# Minibinder designs against a Spirochaetota two-component system response regulator

Response regulator (target): MIRGLIVDDAAIMRLRLREILEPRYEIVAEAGDGNEAIEMYDRYKPDFITLDISMPNTNGMEALEILMQRTPPPRIIIVSAVGQQRLVIKALQGGAKDFVIKPFESPRVLKAVERVMSNGTNPG

Starting minibinder: SKEEKKKRLDKLIDELEKEAKKALKAAKEKAKKDPDMTDVDEIDLYQEGLSDIIEDFKKKLAKQ

Backbone model:
Amino acid sequence: MIRGLIVDDAAIMRLRLREILEPRYEIVAEAGDGNEAIEMYDRYKPDFITLDISMPNTNGMEALEILMQRTPPPRIIIVSAVGQQRLVIKALQGGAKDFVIKPFESPRVLKAVERVMSNGTNPG
Amino acid sequence: SKEEKKKRLDKLIDELEKEAKKALKAAKEKAKKDPDMTDVDEIDLYQEGLSDIIEDFKKKLAKQ
Repeated sequence: MIRGLIVDDAAIMRLRLREILEPRYEIVAEAGDGNEAIEMYDRYKPDFITLDISMPNTNGMEALEILMQRTPPPRIIIVSAVGQQRLVIKALQGGAKDFVIKPFESPRVLKAVERVMSNGTNPG
Repeated sequence: SKEEKKKRLDKLIDELEKEAKKALKAAKEKAKKDPDMTDVDEIDLYQEGLSDIIEDFKKKLAKQ
């Protein structure tokens, strides 16, 4: 079963993402900041991560950079707010595989996970 | 040089950001015209536009 990690400093957003993802995927951990995200990744080795890039305690971009150095690097889906398009662009350049902009419904989130998990090769 | 490559990437990112702002404005205008459109629907339109813009960017980078 495909295993995920949810990273967002808002407990309500983590709950919403868990509700959307758990029918199809195993959520093995949650994290409230970038340091915790790295710890949870190293402990649980999830297949994908949903990563909020606007977290104030640890920049989500810093966590992304560190996680992308892992072997193999996790498949990261960026979660962002409207108006953060520059950060989304930079995160995708840095190795993130897809993104979702808040507010969202189930189909958008599930499509993003399906897309990043279904490629046996990197998207070209 | 490193400095020249960074300037070109920053310029491309600036261009992408301008296109993304146009997509956001278009989504907002469509939402004003459609009383049935929710905030989620508006963001879905914006995200689709942004995805298209980023896909075009990836194609340009692959050509370089």

All structures and effects described here were computed, with each outcome reflecting a predicted interface rather than a measurement.

## E17->R

The E17->R mutant was a poorer predicted binder than the starting design. On the binder's first helix, E17 had rested against target Q85 and R86 and formed a salt bridge with the latter. The mutant could not be placed reliably, plausibly because two positive side chains now stood where opposite charges had paired.

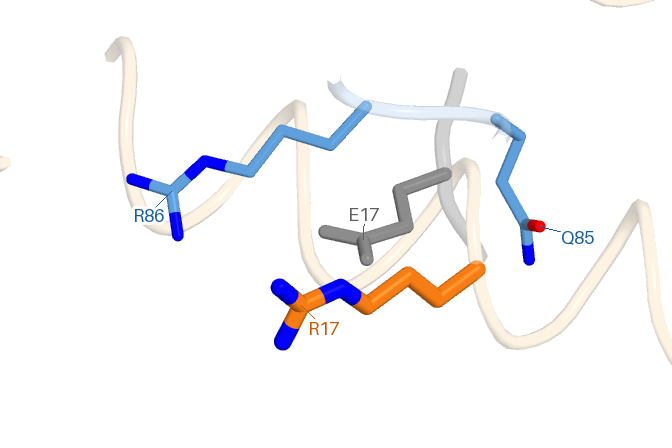
E17->R beside target Q85 and R86, with the old side chain in gray, the new one in orange and target residues in blue. Only one of the repeated predictions is pictured each time, with dashes for its possible hydrogen bonds; a bond that most other predictions lack is treated as absent in the text.

## E17->N + Y46->V

E17->N + Y46->V came out far behind the starting design in the prediction, with no dependable binding arrangement. Asparagine removed the charge facing target R86. On the binder's second helix, valine removed a tyrosine that had hydrogen-bonded to target Q85 and lain against I101. Either loss could have contributed.

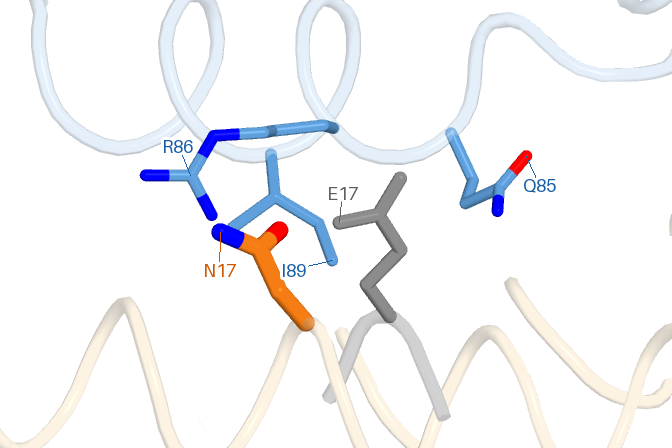
The E17->N replacement with target Q85, R86 and I89.

## E17->Y

E17->Y was expected to reduce affinity, so the starting design remained the best so far. Tyrosine offered a broad surface and a hydroxyl group but could not form the salt bridge with target R86, and the modelled placement was uncertain. Together with the arginine result, this suggested that the negative charge mattered here.

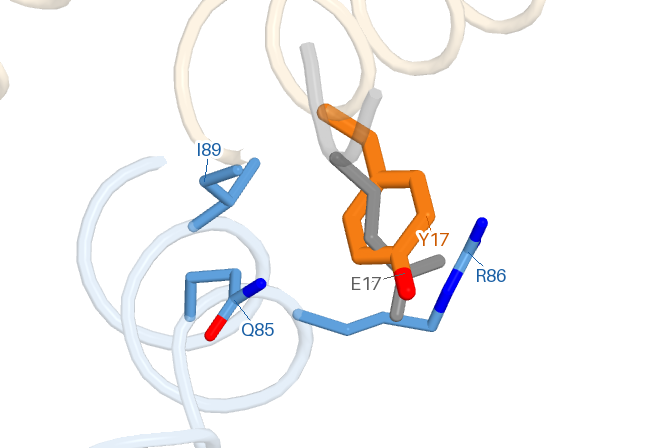
E17->Y near target Q85, R86 and I89.

## E42->W

The E42->W mutant was expected to be a stronger binder and became the best design so far. Binder E42, on the second helix, had made no consistent contact, whereas tryptophan reached V82 in a target loop. Covering that nonpolar side chain with a large ring probably outweighed the accompanying loss of contact between binder V40 and target F104.

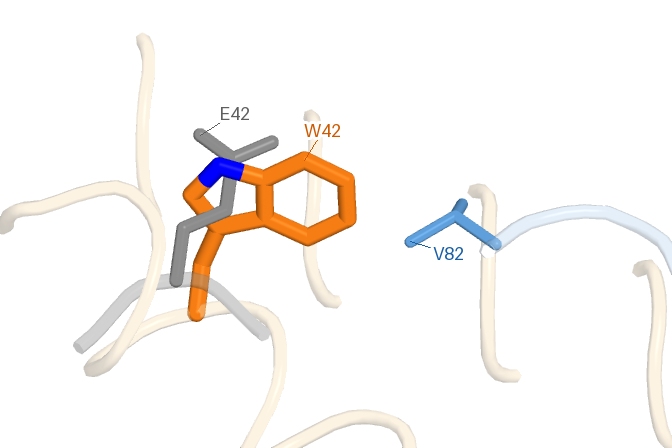
E42->W with target V82.

## Q47->W

Q47->W left predicted affinity about level with the best design so far and was not kept. On the second helix, Q47 had hydrogen-bonded to the backbone of target strand residues F99 and I101, also touching V100 and R108. Tryptophan kept the F99 bond and the packing against F99, I101 and R108. It lost the I101 bond and the V100 contact but reached target R115, apparently an even exchange.

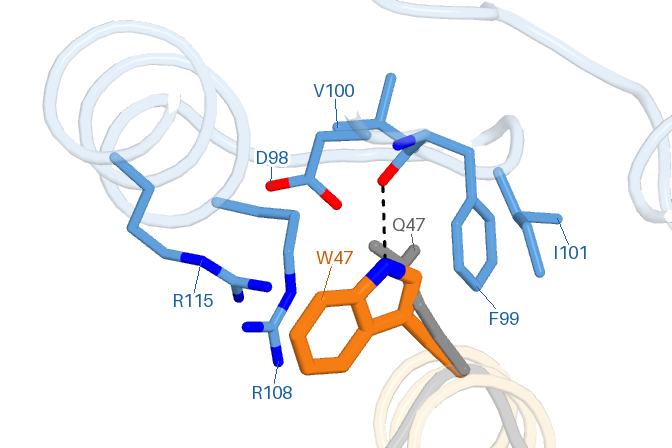
Q47->W among target D98, F99, V100, I101, R108 and R115.

## I13->F + L50->V

I13->F + L50->V gave a much poorer predicted binder and was dropped. Binder I13 had sat against target R86 and I89, and binder L50 against target F99. The mutant had no trustworthy placement to inspect. Phenylalanine may have crowded the target helix, or the shorter valine may have fallen short of F99, but the effects were not separated.

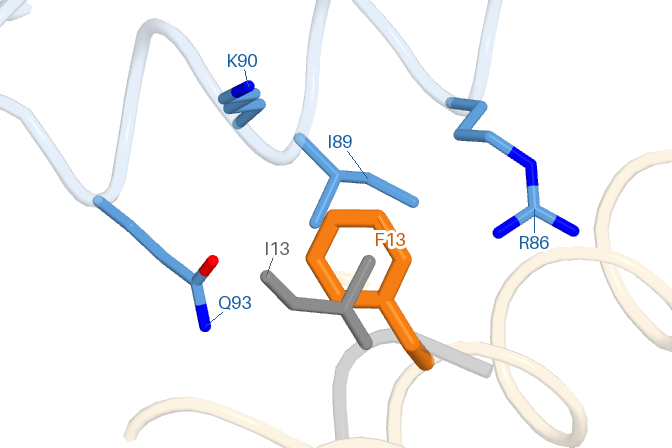
The I13->F replacement with target R86, I89, K90 and Q93.

## L50->M

L50->M was expected to enhance affinity and was carried forward alongside W42. In the best design so far, this second-helix leucine had touched only target F99. Methionine held that contact and also met Q85 and V88 on the target helix. Its longer, flexible side chain seemed better shaped for the space between the target's strand and helix.

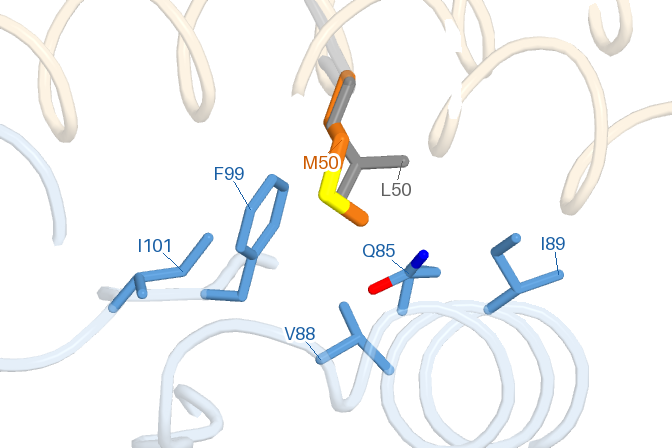
L50->M surrounded by target Q85, V88, I89, F99 and I101.

## D41->Q + I43->V

D41->Q + I43->V came out ahead in the prediction, and both second-helix replacements were retained. Binder position 41 made no lasting contact before or after, and V43 met the same target residues as I43 had: V82, I101 and P103. Elsewhere, binder V40 regained target F104 and binder Y46 reached target V82, while binder D44 stopped packing against target R108. The smaller valine may have let the helix settle differently, although removing a charge at position 41 could also have helped.

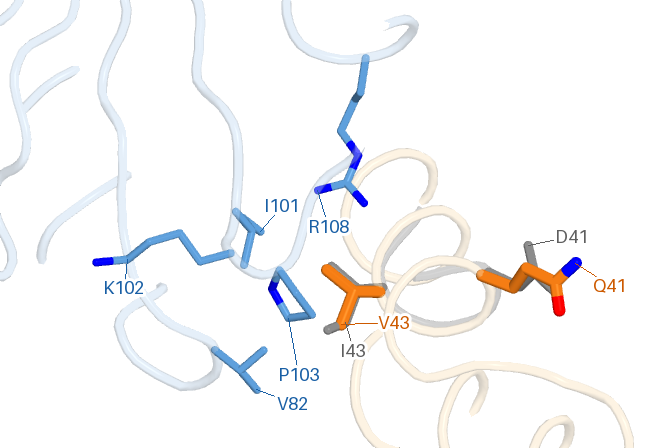
D41->Q + I43->V with target V82, I101, K102, P103 and R108.

## Y46->R

The Y46->R mutant was expected to be a far weaker binder, and tyrosine stayed. Binder Y46 had covered target V82 and I101 while hydrogen-bonding to Q85; with arginine, no convincing complex emerged. Arginine can donate hydrogen bonds, but its charge was probably a poor substitute for an aromatic ring on this nonpolar patch. The earlier double mutant containing V46 had also lacked that ring.

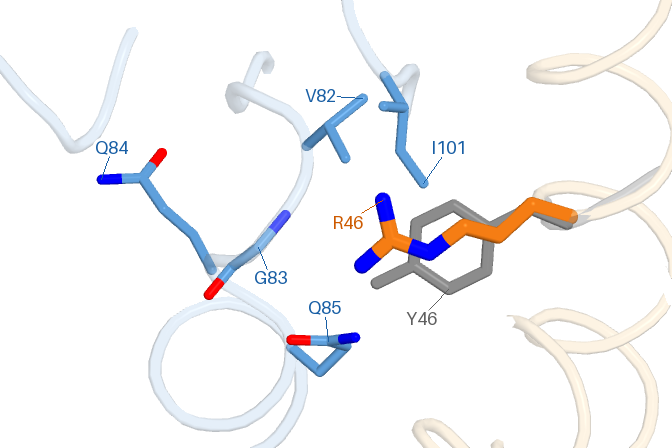
Y46->R near target V82, G83, Q84, Q85 and I101.

## D39->T

D39->T made essentially no difference to predicted affinity and was not adopted. Early in the binder's second helix, D39 had only grazed target P103. Threonine rested more fully against the proline, but that added contact brought no evident benefit.

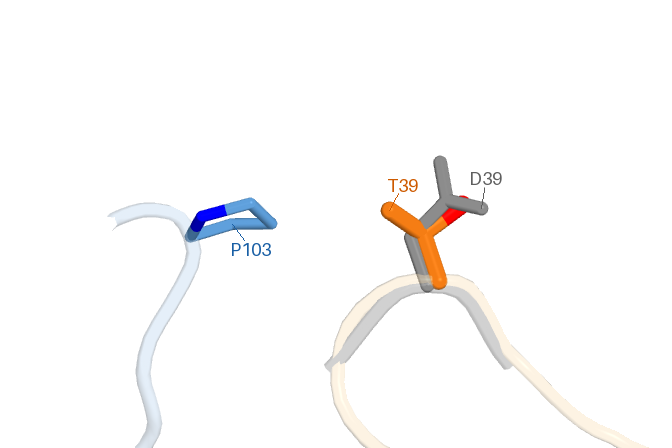
D39->T next to target P103.

## E55->A

E55->A came out about even in the prediction, leaving the best design so far unchanged. Neither side chain at this second-helix position engaged the target consistently, which fitted the lack of an effect.

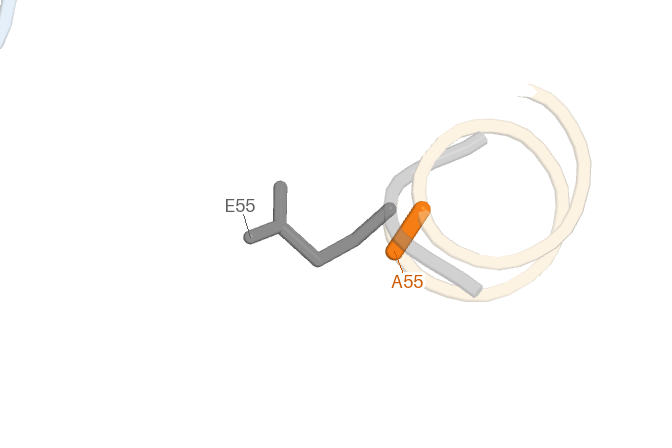
E55->A, with no target residue near enough to be drawn.

## L16->A + D36->G + D39->E

L16->A + D36->G + D39->E produced a better predicted binder, and all three were carried forward. On the first helix, A16 still touched target I89, as leucine had. Binder loop position 36 remained without steady contact, while the longer E39 lay against target P103, which aspartate had only brushed. Binder F57 also gained contacts with target I89 and Q93.

Trimming L16 may have made room for F57, and glycine may have eased the loop's turn. No replacement was isolated, though D39->T had suggested that more contact with P103 was not enough by itself.

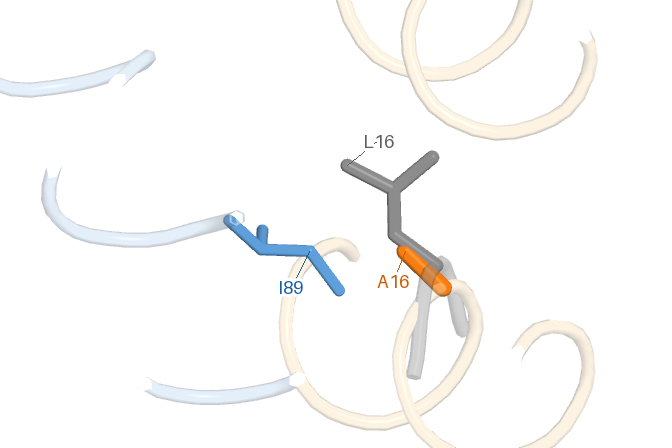
The L16->A replacement with target I89.

## Q47->K

The Q47->K mutant was expected to bind about as well as the best design so far and was set aside. Lysine gave up glutamine's hydrogen bonds to target R108 and to the backbone of F99 and I101, yet still lay against all three. It formed a salt bridge with target D98 but brought positive charge close to R108 and R115, so gains and penalties may have cancelled.

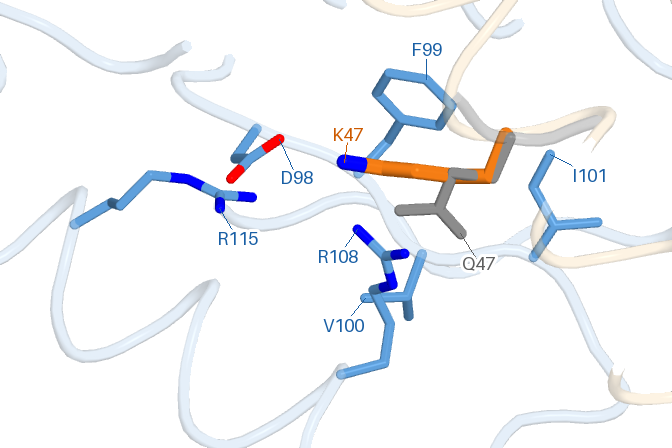
Q47->K among target D98, F99, V100, I101, R108 and R115.

## D10->Q + E19->K + L24->Q

D10->Q + E19->K + L24->Q was expected to reduce affinity sharply and was discarded. Of these first-helix residues, only L24 had made a steady contact, against target V82. The mutant's position on the target was unresolved. A polar glutamine could have spoiled that hydrophobic contact, while the other replacements made the binder more positive, possibly a drawback near the target's basic residues.

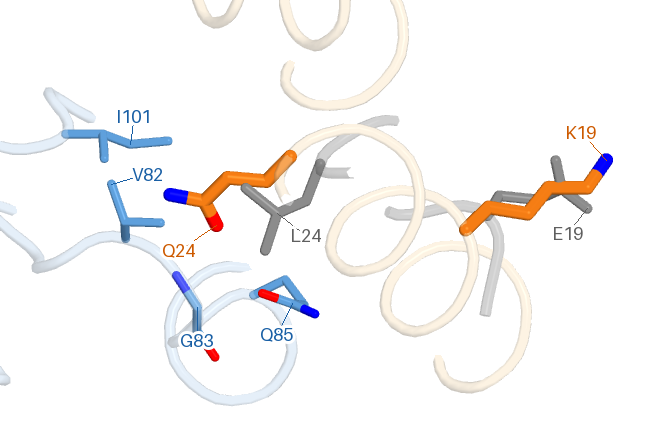
E19->K + L24->Q, overlaid on the earlier design's pose, with target V82, G83, Q85 and I101.

## K2->E + E4->D + Q47->N

K2->E + E4->D + Q47->N finished roughly level in the prediction and was not retained. Binder positions 2 and 4 had no stable target contacts in either form. The shorter N47 kept the backbone hydrogen bond to target I101 and still touched I101 and R108, but lost F99, V100 and the hydrogen bond to R108. Possibly in compensation, binder K58 bonded to the backbone of target K97, and binder L61 met target Q93.

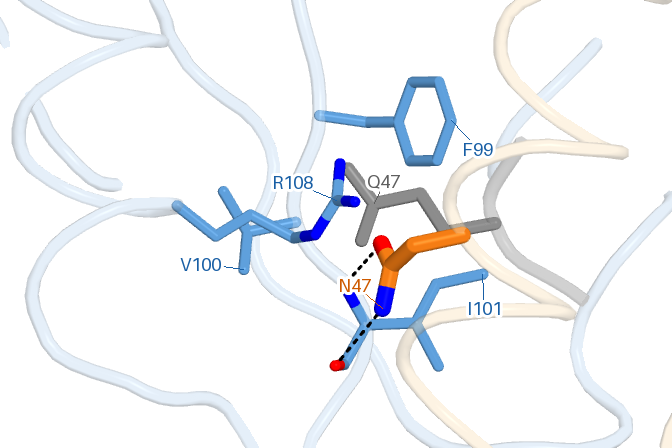
The Q47->N replacement with target F99, V100, I101 and R108.

## A20->R

A20->R fell far behind the best design so far in the prediction, so alanine was kept. This small first-helix residue had sat directly against target Q85. No reliable complex was obtained with arginine, whose bulk probably did not fit where the two proteins approached so closely.

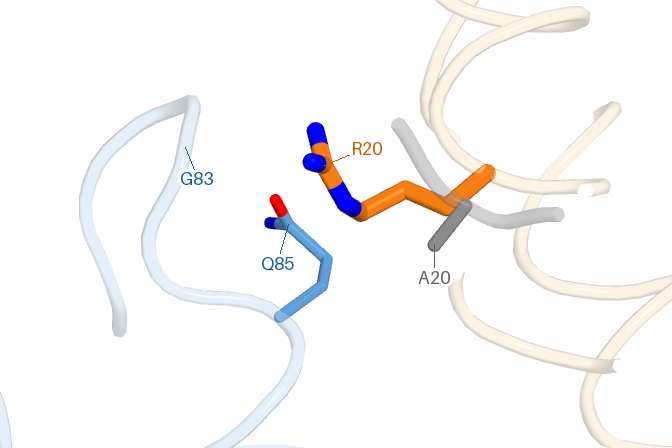
A20->R beside target G83 and Q85.

## D10->Q + L24->Q

D10->Q + L24->Q was a much poorer predicted binder, had no well-defined placement and was not kept. E19->K was therefore not needed for the large drop seen earlier. Losing the hydrophobic contact between binder L24 and target V82 was the likelier cause, since binder D10 had no steady partner on the target, but neither replacement was tested alone.

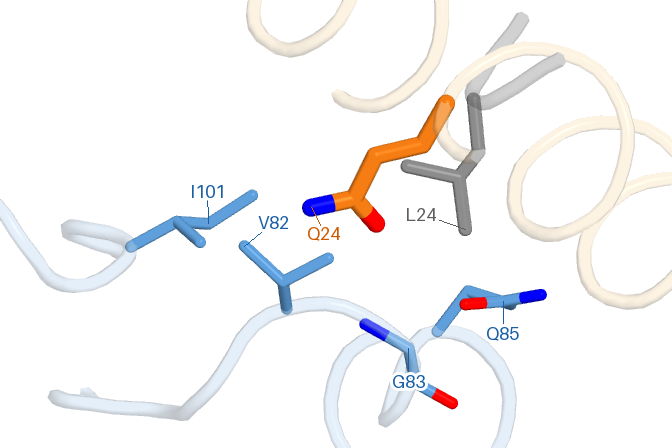
The L24->Q replacement, overlaid on the earlier design's pose, with target V82, G83, Q85 and I101.

## L16->A + D36->G + D39->E + D41->Q + E42->W + I43->V + L50->M

The best design overall combined these replacements. It had a confidently modelled interface and was expected to be a far stronger binder than the starting design.

Final minibinder: SKEEKKKRLDKLIDEAEKEAKKALKAAKEKAKKDPGMTEVQWVDLYQEGMSDIIEDFKKKLAKQ

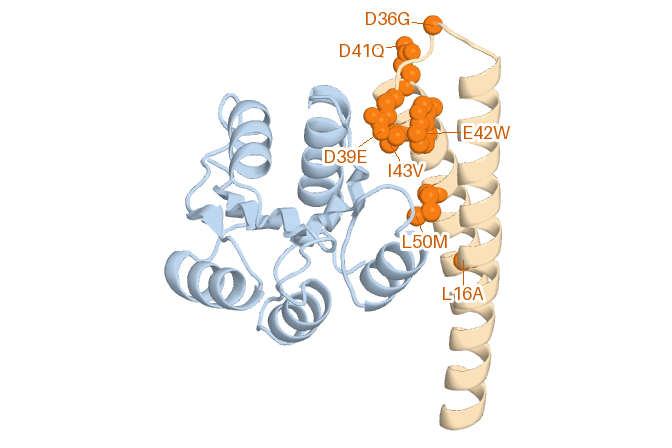
The whole final complex, with the target in pale blue, the binder in pale orange and side chains that differ from the start as orange spheres.

## What the predictions favored

The predictions favored nonpolar coverage of target V82, I101 and P103, shared among binder L24, V40, W42, V43 and Y46, with the tyrosine also hydrogen-bonding to target Q85. Nearby, a flexible M50 spanned target Q85, V88 and F99, while binder I13, A16, I54 and F57 together covered target I89 and L92. Tryptophan at 42 and methionine at 50 had the clearest support, since each improved predicted binding by itself.

Acidic side chains faced the target's arginines: binder D14 and E17 paired with R86, and binder D44 with R108, although only E17 was varied. A small residue appeared to suit binder position 20. Position 47 accepted quite different side chains despite glutamine's hydrogen bonds, and all of them kept contact with target I101 and R108.

On the binder, the predictions argued against removing the acid at 17 or placing arginine at 20 or 46. Glutamine at 24, valine at 46 and the pair I13->F + L50->V also looked worth avoiding, though that evidence came only from combined replacements.